The target is a peptidase inhibitor of family I36, from Actinomycetes.

Target sequence: MASLAIPACASGWLCLWEDANGGGRRLIFQSEGWQSLVPYGFERKTSSWRNNQPCSDAAILGDGAGGVLNLGDCAYGASMGSWDNRAVDVGA

Starting binder sequence: VKKYKVKSPDNKLAVKNALDNAKYILKNYDKLSKVNMQAILNQSEEDLKQTYKKSSKKELKEYKKLKKAMSKVKKSKYSKKSIKELIKFLEERL

Backbone model:
Amino acid sequence: MASLAIPACASGWLCLWEDANGGGRRLIFQSEGWQSLVPYGFERKTSSWRNNQPCSDAAILGDGAGGVLNLGDCAYGASMGSWDNRAVDVGA
Amino acid sequence: VKKYKVKSPDNKLAVKNALDNAKYILKNYDKLSKVNMQAILNQSEEDLKQTYKKSSKKELKEYKKLKKAMSKVKKSKYSKKSIKELIKFLEERL
């Protein structure tokens, strides 16, 4: 059974969402290196993601305490398990 | 005057995201710097731009109106009144 479709993310971009299944506010990022989610009021808010960057470009979330999550290229996460509401920075 | 509603699911989500970001700015107005407000609304502008790229000619006319509405906020230097007006503008399209 297909899960609820996570919304499209623009080609070449990483999308992060506030709620599971692509709900809530979203931010988009393109290959801009490491940056904080705090300026957007998005620290510890990410609950779903879609990495629509070129398939060779993985993205990374960080929790500010040495933890990292690899967001696979050409992949998505409708929910985030132990990483739900945890990320404070991103490397797209 | 007939009110336009965004029909495309992807475009609707981008407009909803712009609305949610504007509401966040209003809720936190006294805590946010103008630089933060700019960063947040620039996210919405880029999101709308990228999402509307594959839209019909009719939808692109609506995109131009969305772009103008967001420009008014920038020109007012992110005044609270302009944020409230943007919120109302976006709500009318959803």
């Amino acid at each position: 059974m297909a899960s609820l479709a996570i919304p499209a993310c623009a080609s070449g971009w990483l999308c992060l969402w506030e709620d599971a299944n692509g709900g809530g506010r979203r931010l988009i990022f393109q290959s801009e290196g490491w940056q904080s989610l705090v300026p957007y009021g998005f620290e510890r808010k990410t609950s779903s993601w879609r990495n629509n960057q070129p398939c060779s470009d993985a993205a990374i979330l960080g929790d500010g305490a040495g933890g990292v999550l690899n967001l696979g290229d050409c992949a998505y996460g409708a929910s985030m398990g132990s990483w739900d509401n945890r990320a404070v920075d991103v490397g797209a | 005057v007939k009110k336009y509603k965004v029909k495309s699911p992807d475009n609707k989500l981008a407009v909803k995201n712009a609305l949610d970001n504007a509401k966040y700015i209003l809720k936190n107005y006294d805590k946010l710097s103008k630089v933060n407000m700019q960063a947040i609304l620039n996210q919405s502008e880029e999101d709308l731009k990228q999402t509307y790229k594959k839209s019909s000619k009719k939808e692109l006319k609506e995109y131009k109106k969305l772009k103008k509405a967001m420009s008014k906020v920038k020109k007012s230097k992110y005044s609270k009144k302009s944020i409230k007006e943007l919120i109302k503008f976006l709500e009318e399209r959803l």

The structures and effects described here are a model's predictions, plausible but unverified by experiment.

The first step set Q43N against the starting design: stronger predicted binding. In the binder's second helix, Gln43 had lain against the target's Leu27 and Tyr40 and hydrogen-bonded to the backbone of Ile28. Asn43 gave up Tyr40 but kept the rest, while the binder's Asn21 and Asn36 gained contact with the target's Arg25 and Pro39. The shorter amide may have let the helices settle closer. This design became the incumbent.

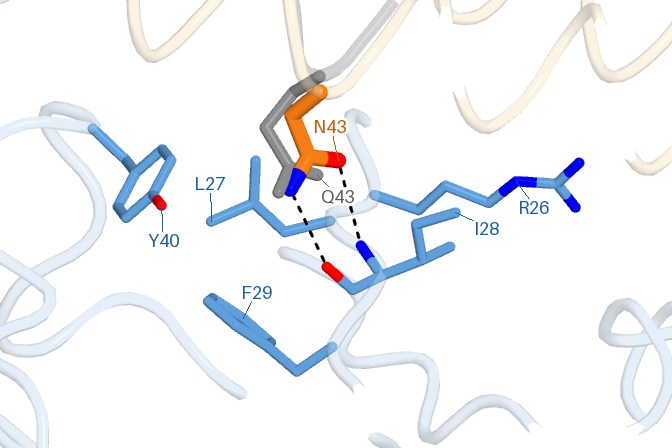
Q43N near the target's Leu27, Ile28 and Tyr40, with the old side chain gray, the new one orange and target residues blue. Throughout, dashed lines are the polar contacts of just the one model drawn; the text follows the consensus of the predictions, so the two can differ.

Were the binder to take on N21D, the predicted result would be a loss of binding. Asn21, in the first helix, both hydrogen-bonded to the target's Arg25 and rested against it; Asp21 made only a salt bridge. An exposed charge pair perhaps could not repay the lost packing and the cost of stripping water from a carboxylate. Asn21 stayed.

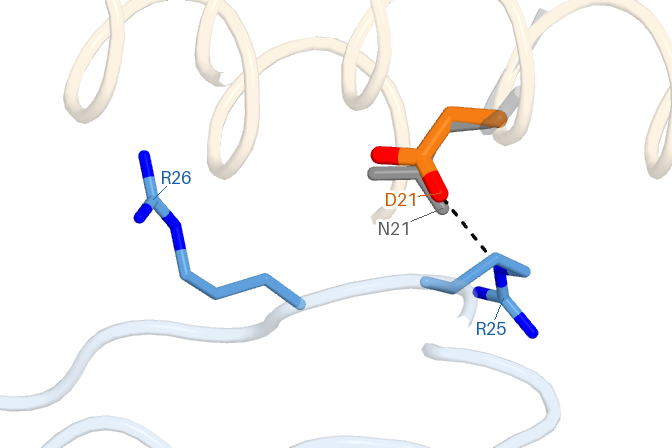
N21D beside the target's Arg25 and Arg26.

The variant with N17S and N21Q outperformed the incumbent in predicted binding. Ser17 preserved the old asparagine's packing and backbone hydrogen bond at the target's Arg26. Gln21 kept its hold on Arg25 and also reached the backbone of Arg26, as a longer amide can. Elsewhere the binder's Asp20 gained contact with Arg25 and its Thr51 bonded to Arg26, though Asn36 left Pro39. Neither mutation could be credited alone, and both were carried forward.

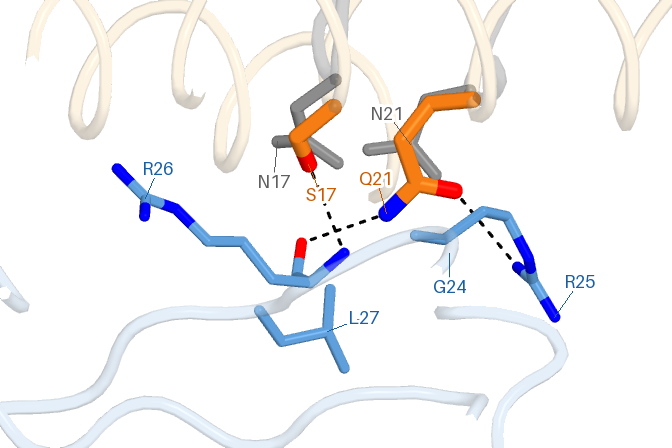
N17S and N21Q along the target's Gly24 to Leu27.

Relative to the incumbent, Q50E with T51Q made the modelled interaction weaker. In the second helix, Glu50 still met the target's Trp13 and added Ala10, but Gln51 only grazed its neighbours, losing the threonine's hydrogen bond to the target's Arg26. The binder's Ser17 also stopped packing there. A looser grip on that arginine seemed the likely cost, and the pair was dropped.

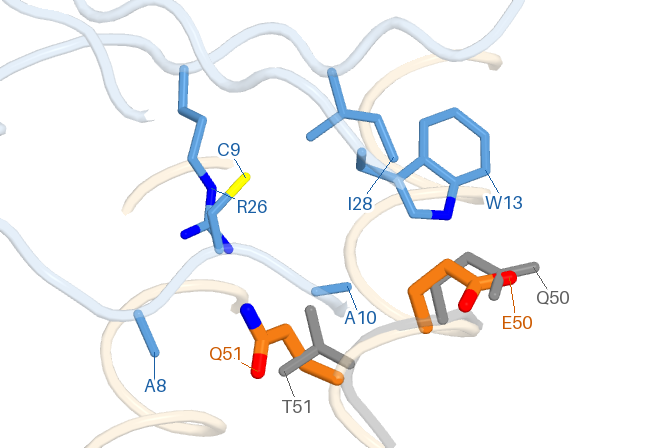
Q50E and T51Q near the target's Ala10, Trp13 and Arg26.

For S17Q, predicted binding was lower. Gln17 kept the serine's contacts with the target's Arg26 and added a hydrogen bond to the backbone of Gly24. However, the binder's Asp20 came away from Arg25, and Thr51 lost its bond to Arg26. The longer side chain may have bought its new bond by shifting the binder, so serine remained.

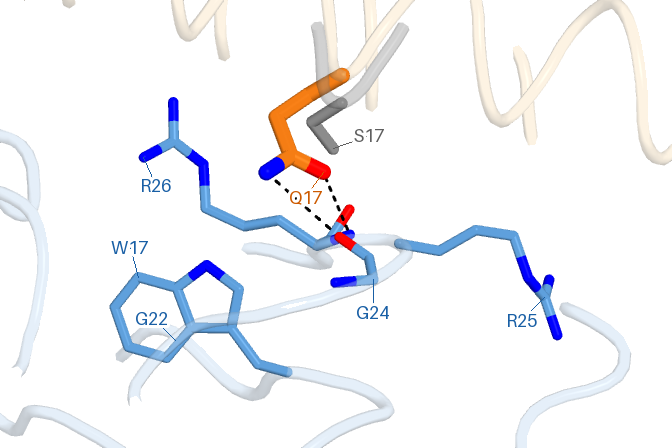
S17Q beside the target's Gly24, Arg25 and Arg26.

Next came D20E, D47T and T51V against the incumbent: far weaker predicted binding. No reliable pose emerged, leaving only the old contacts to interpret. Asp20 had rested on the target's Arg25, Asp47 had paired with Arg26 and touched Ile28, and Thr51 had hydrogen-bonded to Arg26. Removing both the charge and the hydroxyl that served Arg26 was a plausible cause, although D20E could not be excluded. None was kept.

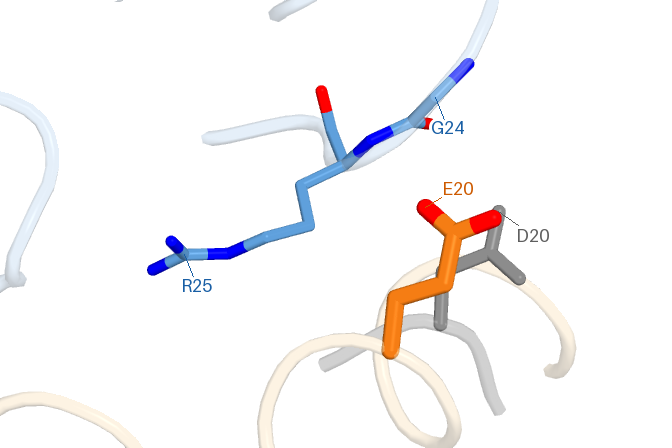
D20E near the target's Gly24 and Arg25.

Adopting D10Y, N36H and A39M together gave a predicted improvement in binding. In the first helix, Tyr10 lay against the target's Ala8, which aspartate had scarcely reached. In the second, His36 traded a hydrogen bond to the backbone of the target's Pro39 for packing against that residue, and Met39 covered Pro39 and Tyr40 as alanine had. The binder's Tyr24 lost a backbone hydrogen bond to Gly41. Larger side chains probably buried more nonpolar surface, though their shares were not separated. All three joined the incumbent.

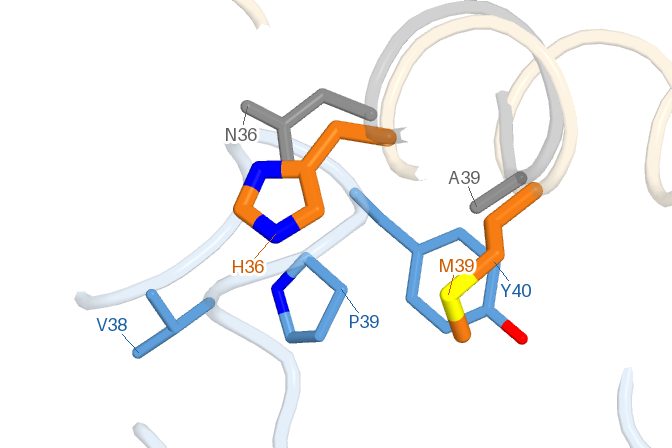
N36H and A39M beside the target's Val38, Pro39 and Tyr40.

In predicted binding, the variant with A14S, N43D and E46K fell far short of the incumbent. It could not be placed with confidence. Ala14 had only brushed the target's Arg26, whereas Asn43 had bonded to the Ile28 backbone and Glu46 had lain across the target's Trp13 and Ile28. Aspartate cannot donate a hydrogen bond as asparagine does, and lysine reversed a charge next to the Arg26 region. Either might have mattered, and the set was discarded.

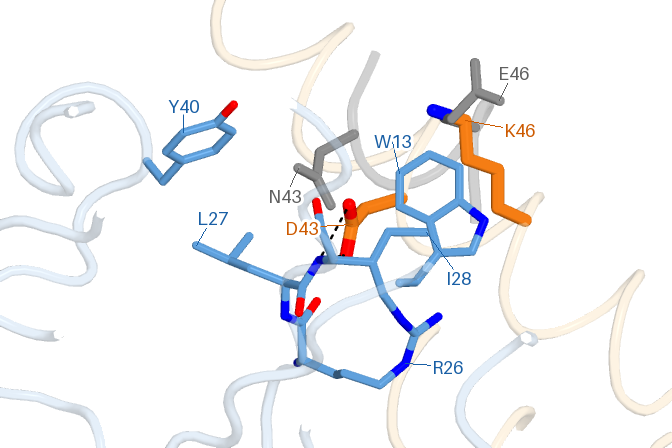
N43D and E46K near the target's Trp13, Leu27 and Ile28.

Compared with the incumbent, A14R with Q50D made the computed interaction much weaker. Arg14 reached the backbone of the target's Ala8 and packed against Arg26, but this brought like charges together. The short Asp50 lost the glutamine's contact with the target's Trp13, and the binder's Tyr10 left Ala8. Repulsion and lost packing could both have contributed. Neither mutation was retained.

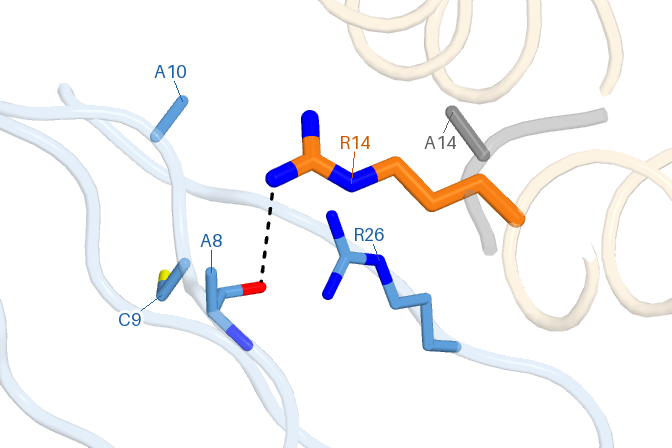
A14R beside the target's Ala8 and Arg26.

For S17L with N43D, predicted binding was far lower. There was no trustworthy pose. Ser17 and Asn43 had each hydrogen-bonded to the target's strand backbone, at Arg26 and Ile28 respectively, and neither replacement side chain could act as a donor. Both anchors may have failed at once. The incumbent stood.

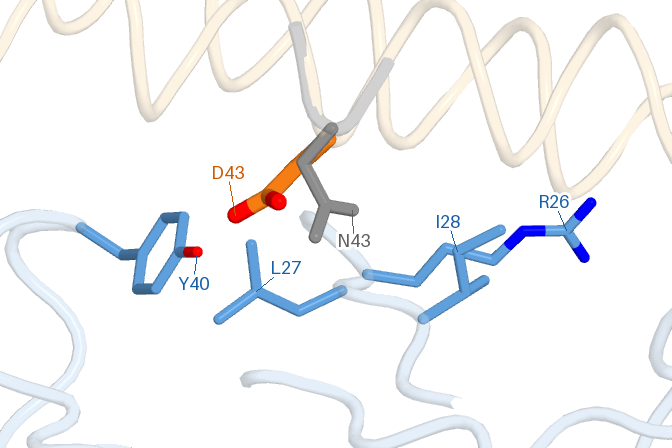
N43D laid onto the earlier design's pose, near the target's Leu27, Ile28 and Tyr40.

The next step set L13W against the incumbent: stronger predicted binding. The binder's Leu13 had made only glancing contact with the target's Arg26, while its new Trp13 lay against Pro7 and Ala8. A broad indole suits a proline ring and an alanine methyl, and it probably extended the patch that Tyr10 already covered. The tryptophan was carried forward.

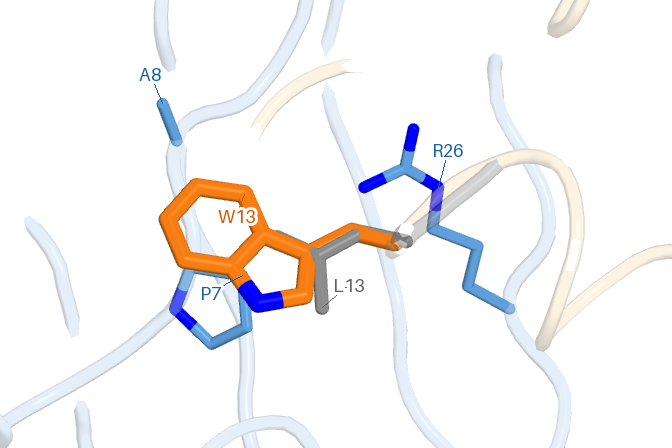
L13W near the target's Pro7, Ala8 and Arg26.

With Y24L, the expected result was a large loss of binding. The model found no dependable placement. Tyr24 had spanned the target's Arg25 and Gly41; a flat ring can stack with an arginine and lie close over a glycine, which a branched leucine presumably could not reproduce. Tyrosine stayed.

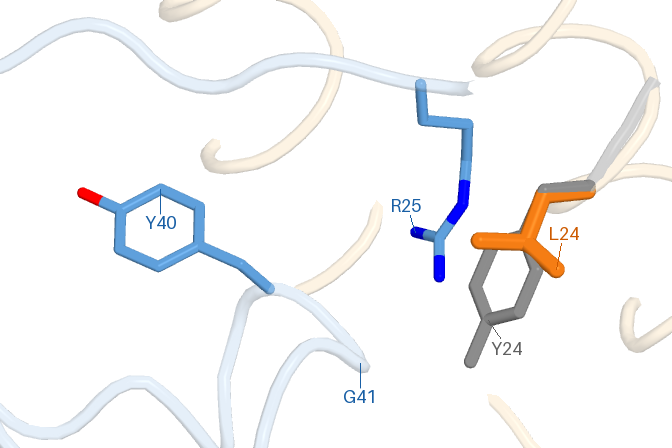
Y24L laid onto the earlier design's pose, near the target's Arg25, Tyr40 and Gly41.

The variant carrying S17N, M39R and N43D greatly underperformed the incumbent in predicted binding. Its pose was unresolved. Asparagine at 17 had been tolerated in the starting binder, so suspicion fell more on the charges replacing Met39, over the target's Pro39 and Tyr40, and Asn43, beside Leu27. N43D had been present in repeated large losses, but never alone. These mutations were dropped.

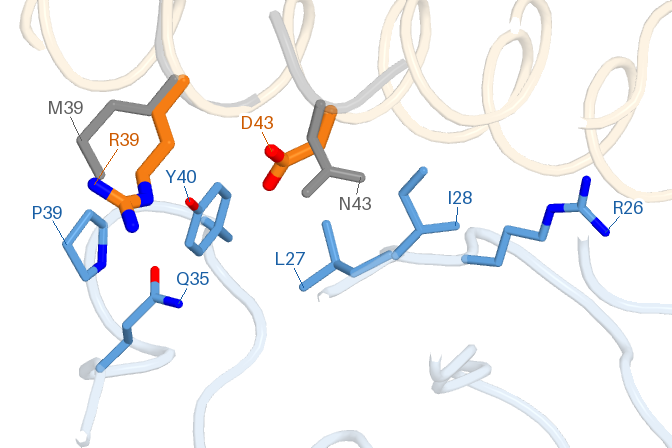
M39R and N43D laid onto the earlier design's pose, near the target's Leu27, Ile28, Pro39 and Tyr40.

Relative to the incumbent, N43L made the predicted interaction far weaker. No convincing pose was found. Leucine is close to asparagine in size and might have suited the target's Leu27, but its side chain cannot bond to the Ile28 backbone. Since both glutamine and asparagine had made that bond, the amide appeared to be what counted. Asn43 remained.

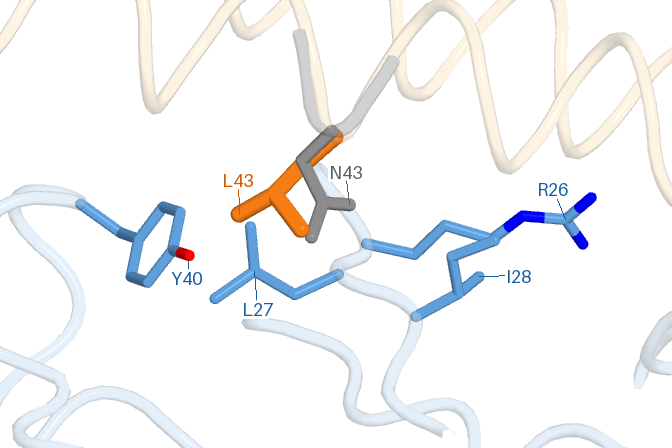
N43L laid onto the earlier design's pose, near the target's Leu27, Ile28 and Tyr40.

For Y24E, computed binding was much lower. Despite its complementary charge, Glu24 hardly reached the target's Arg25 and lost Gly41. The binder's Thr51 picked up Ala10, but Tyr10 came off Ala8. Taken with Y24L, this suggested that the site needed the ring's shape, which neither charge nor hydrophobicity alone replaced. The incumbent was unchanged.

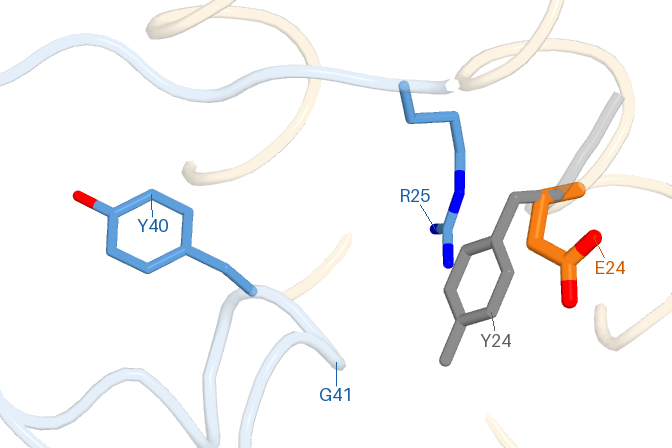
Y24E near the target's Arg25, Tyr40 and Gly41.

Y24L, M39L and N43Y were then set against the incumbent: far weaker predicted binding. The binder again lacked a reliable pose. Y24L had been very costly by itself, so little could be inferred about the others, although tyrosine at 43 put a bulky ring where a small amide had met the target's Ile28 backbone. None was adopted.

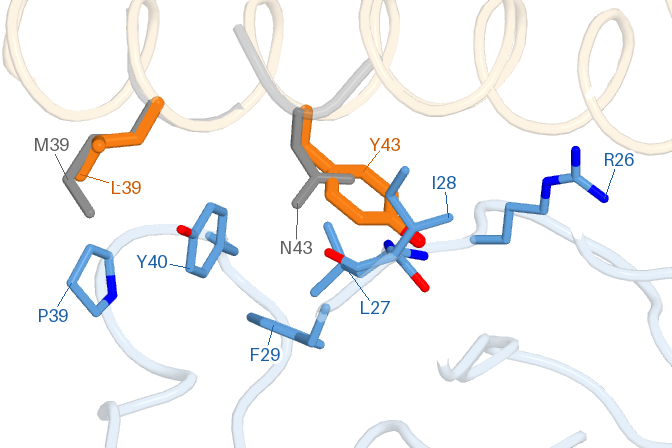
M39L and N43Y laid onto the earlier design's pose, near the target's Leu27, Ile28, Pro39 and Tyr40.

The best design overall was the one reached with L13W, carrying D10Y, L13W, N17S, N21Q, N36H, A39M and Q43N. Its predicted binding was far better than that of the starting design, and its interface was modelled with confidence.

Final binder sequence: VKKYKVKSPYNKWAVKSALDQAKYILKNYDKLSKVHMQMILNNSEEDLKQTYKKSSKKELKEYKKLKKAMSKVKKSKYSKKSIKELIKFLEERL

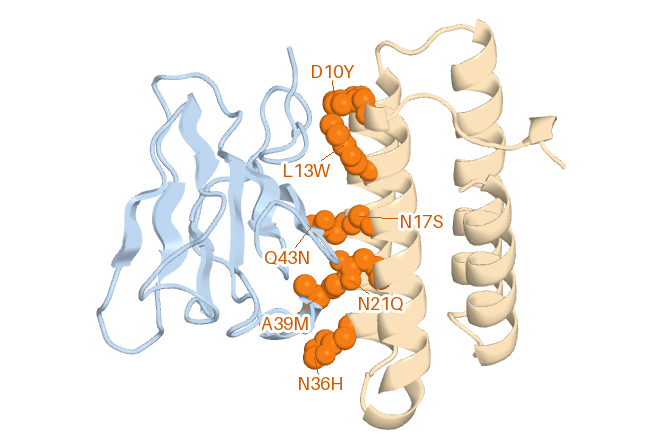
The final complex, with the target pale blue, the binder pale orange and the side chains that differ from the start as orange spheres.

The predictions favored two helices that read the target's backbone from Arg26 to Ile28 with neutral polar side chains: serine at binder position 17, glutamine at 21 and asparagine at 43. The target's Arg25 was best served by that glutamine, Asp20 and the ring of Tyr24, and its Arg26 by the charge of Asp47. Around this core they favored covering nonpolar surface, with Tyr10 and Trp13 over the target's Pro7 and Ala8, His36, Met39 and Ile40 over its Pro39 and Tyr40, and Glu46 and Gln50 along its Trp13. Of these, the choices at 13, 24 and 43 rested on the clearest evidence, from single mutations.

They disfavored losing the ring at 24 or the amide at 43, lengthening 17 to glutamine, and placing an acid at 21 or 24 merely because an arginine was near. Less certainly, since these changes came in combination, they argued against putting positive charge beside the target's Arg26 or removing its polar partners at binder positions 47 and 51.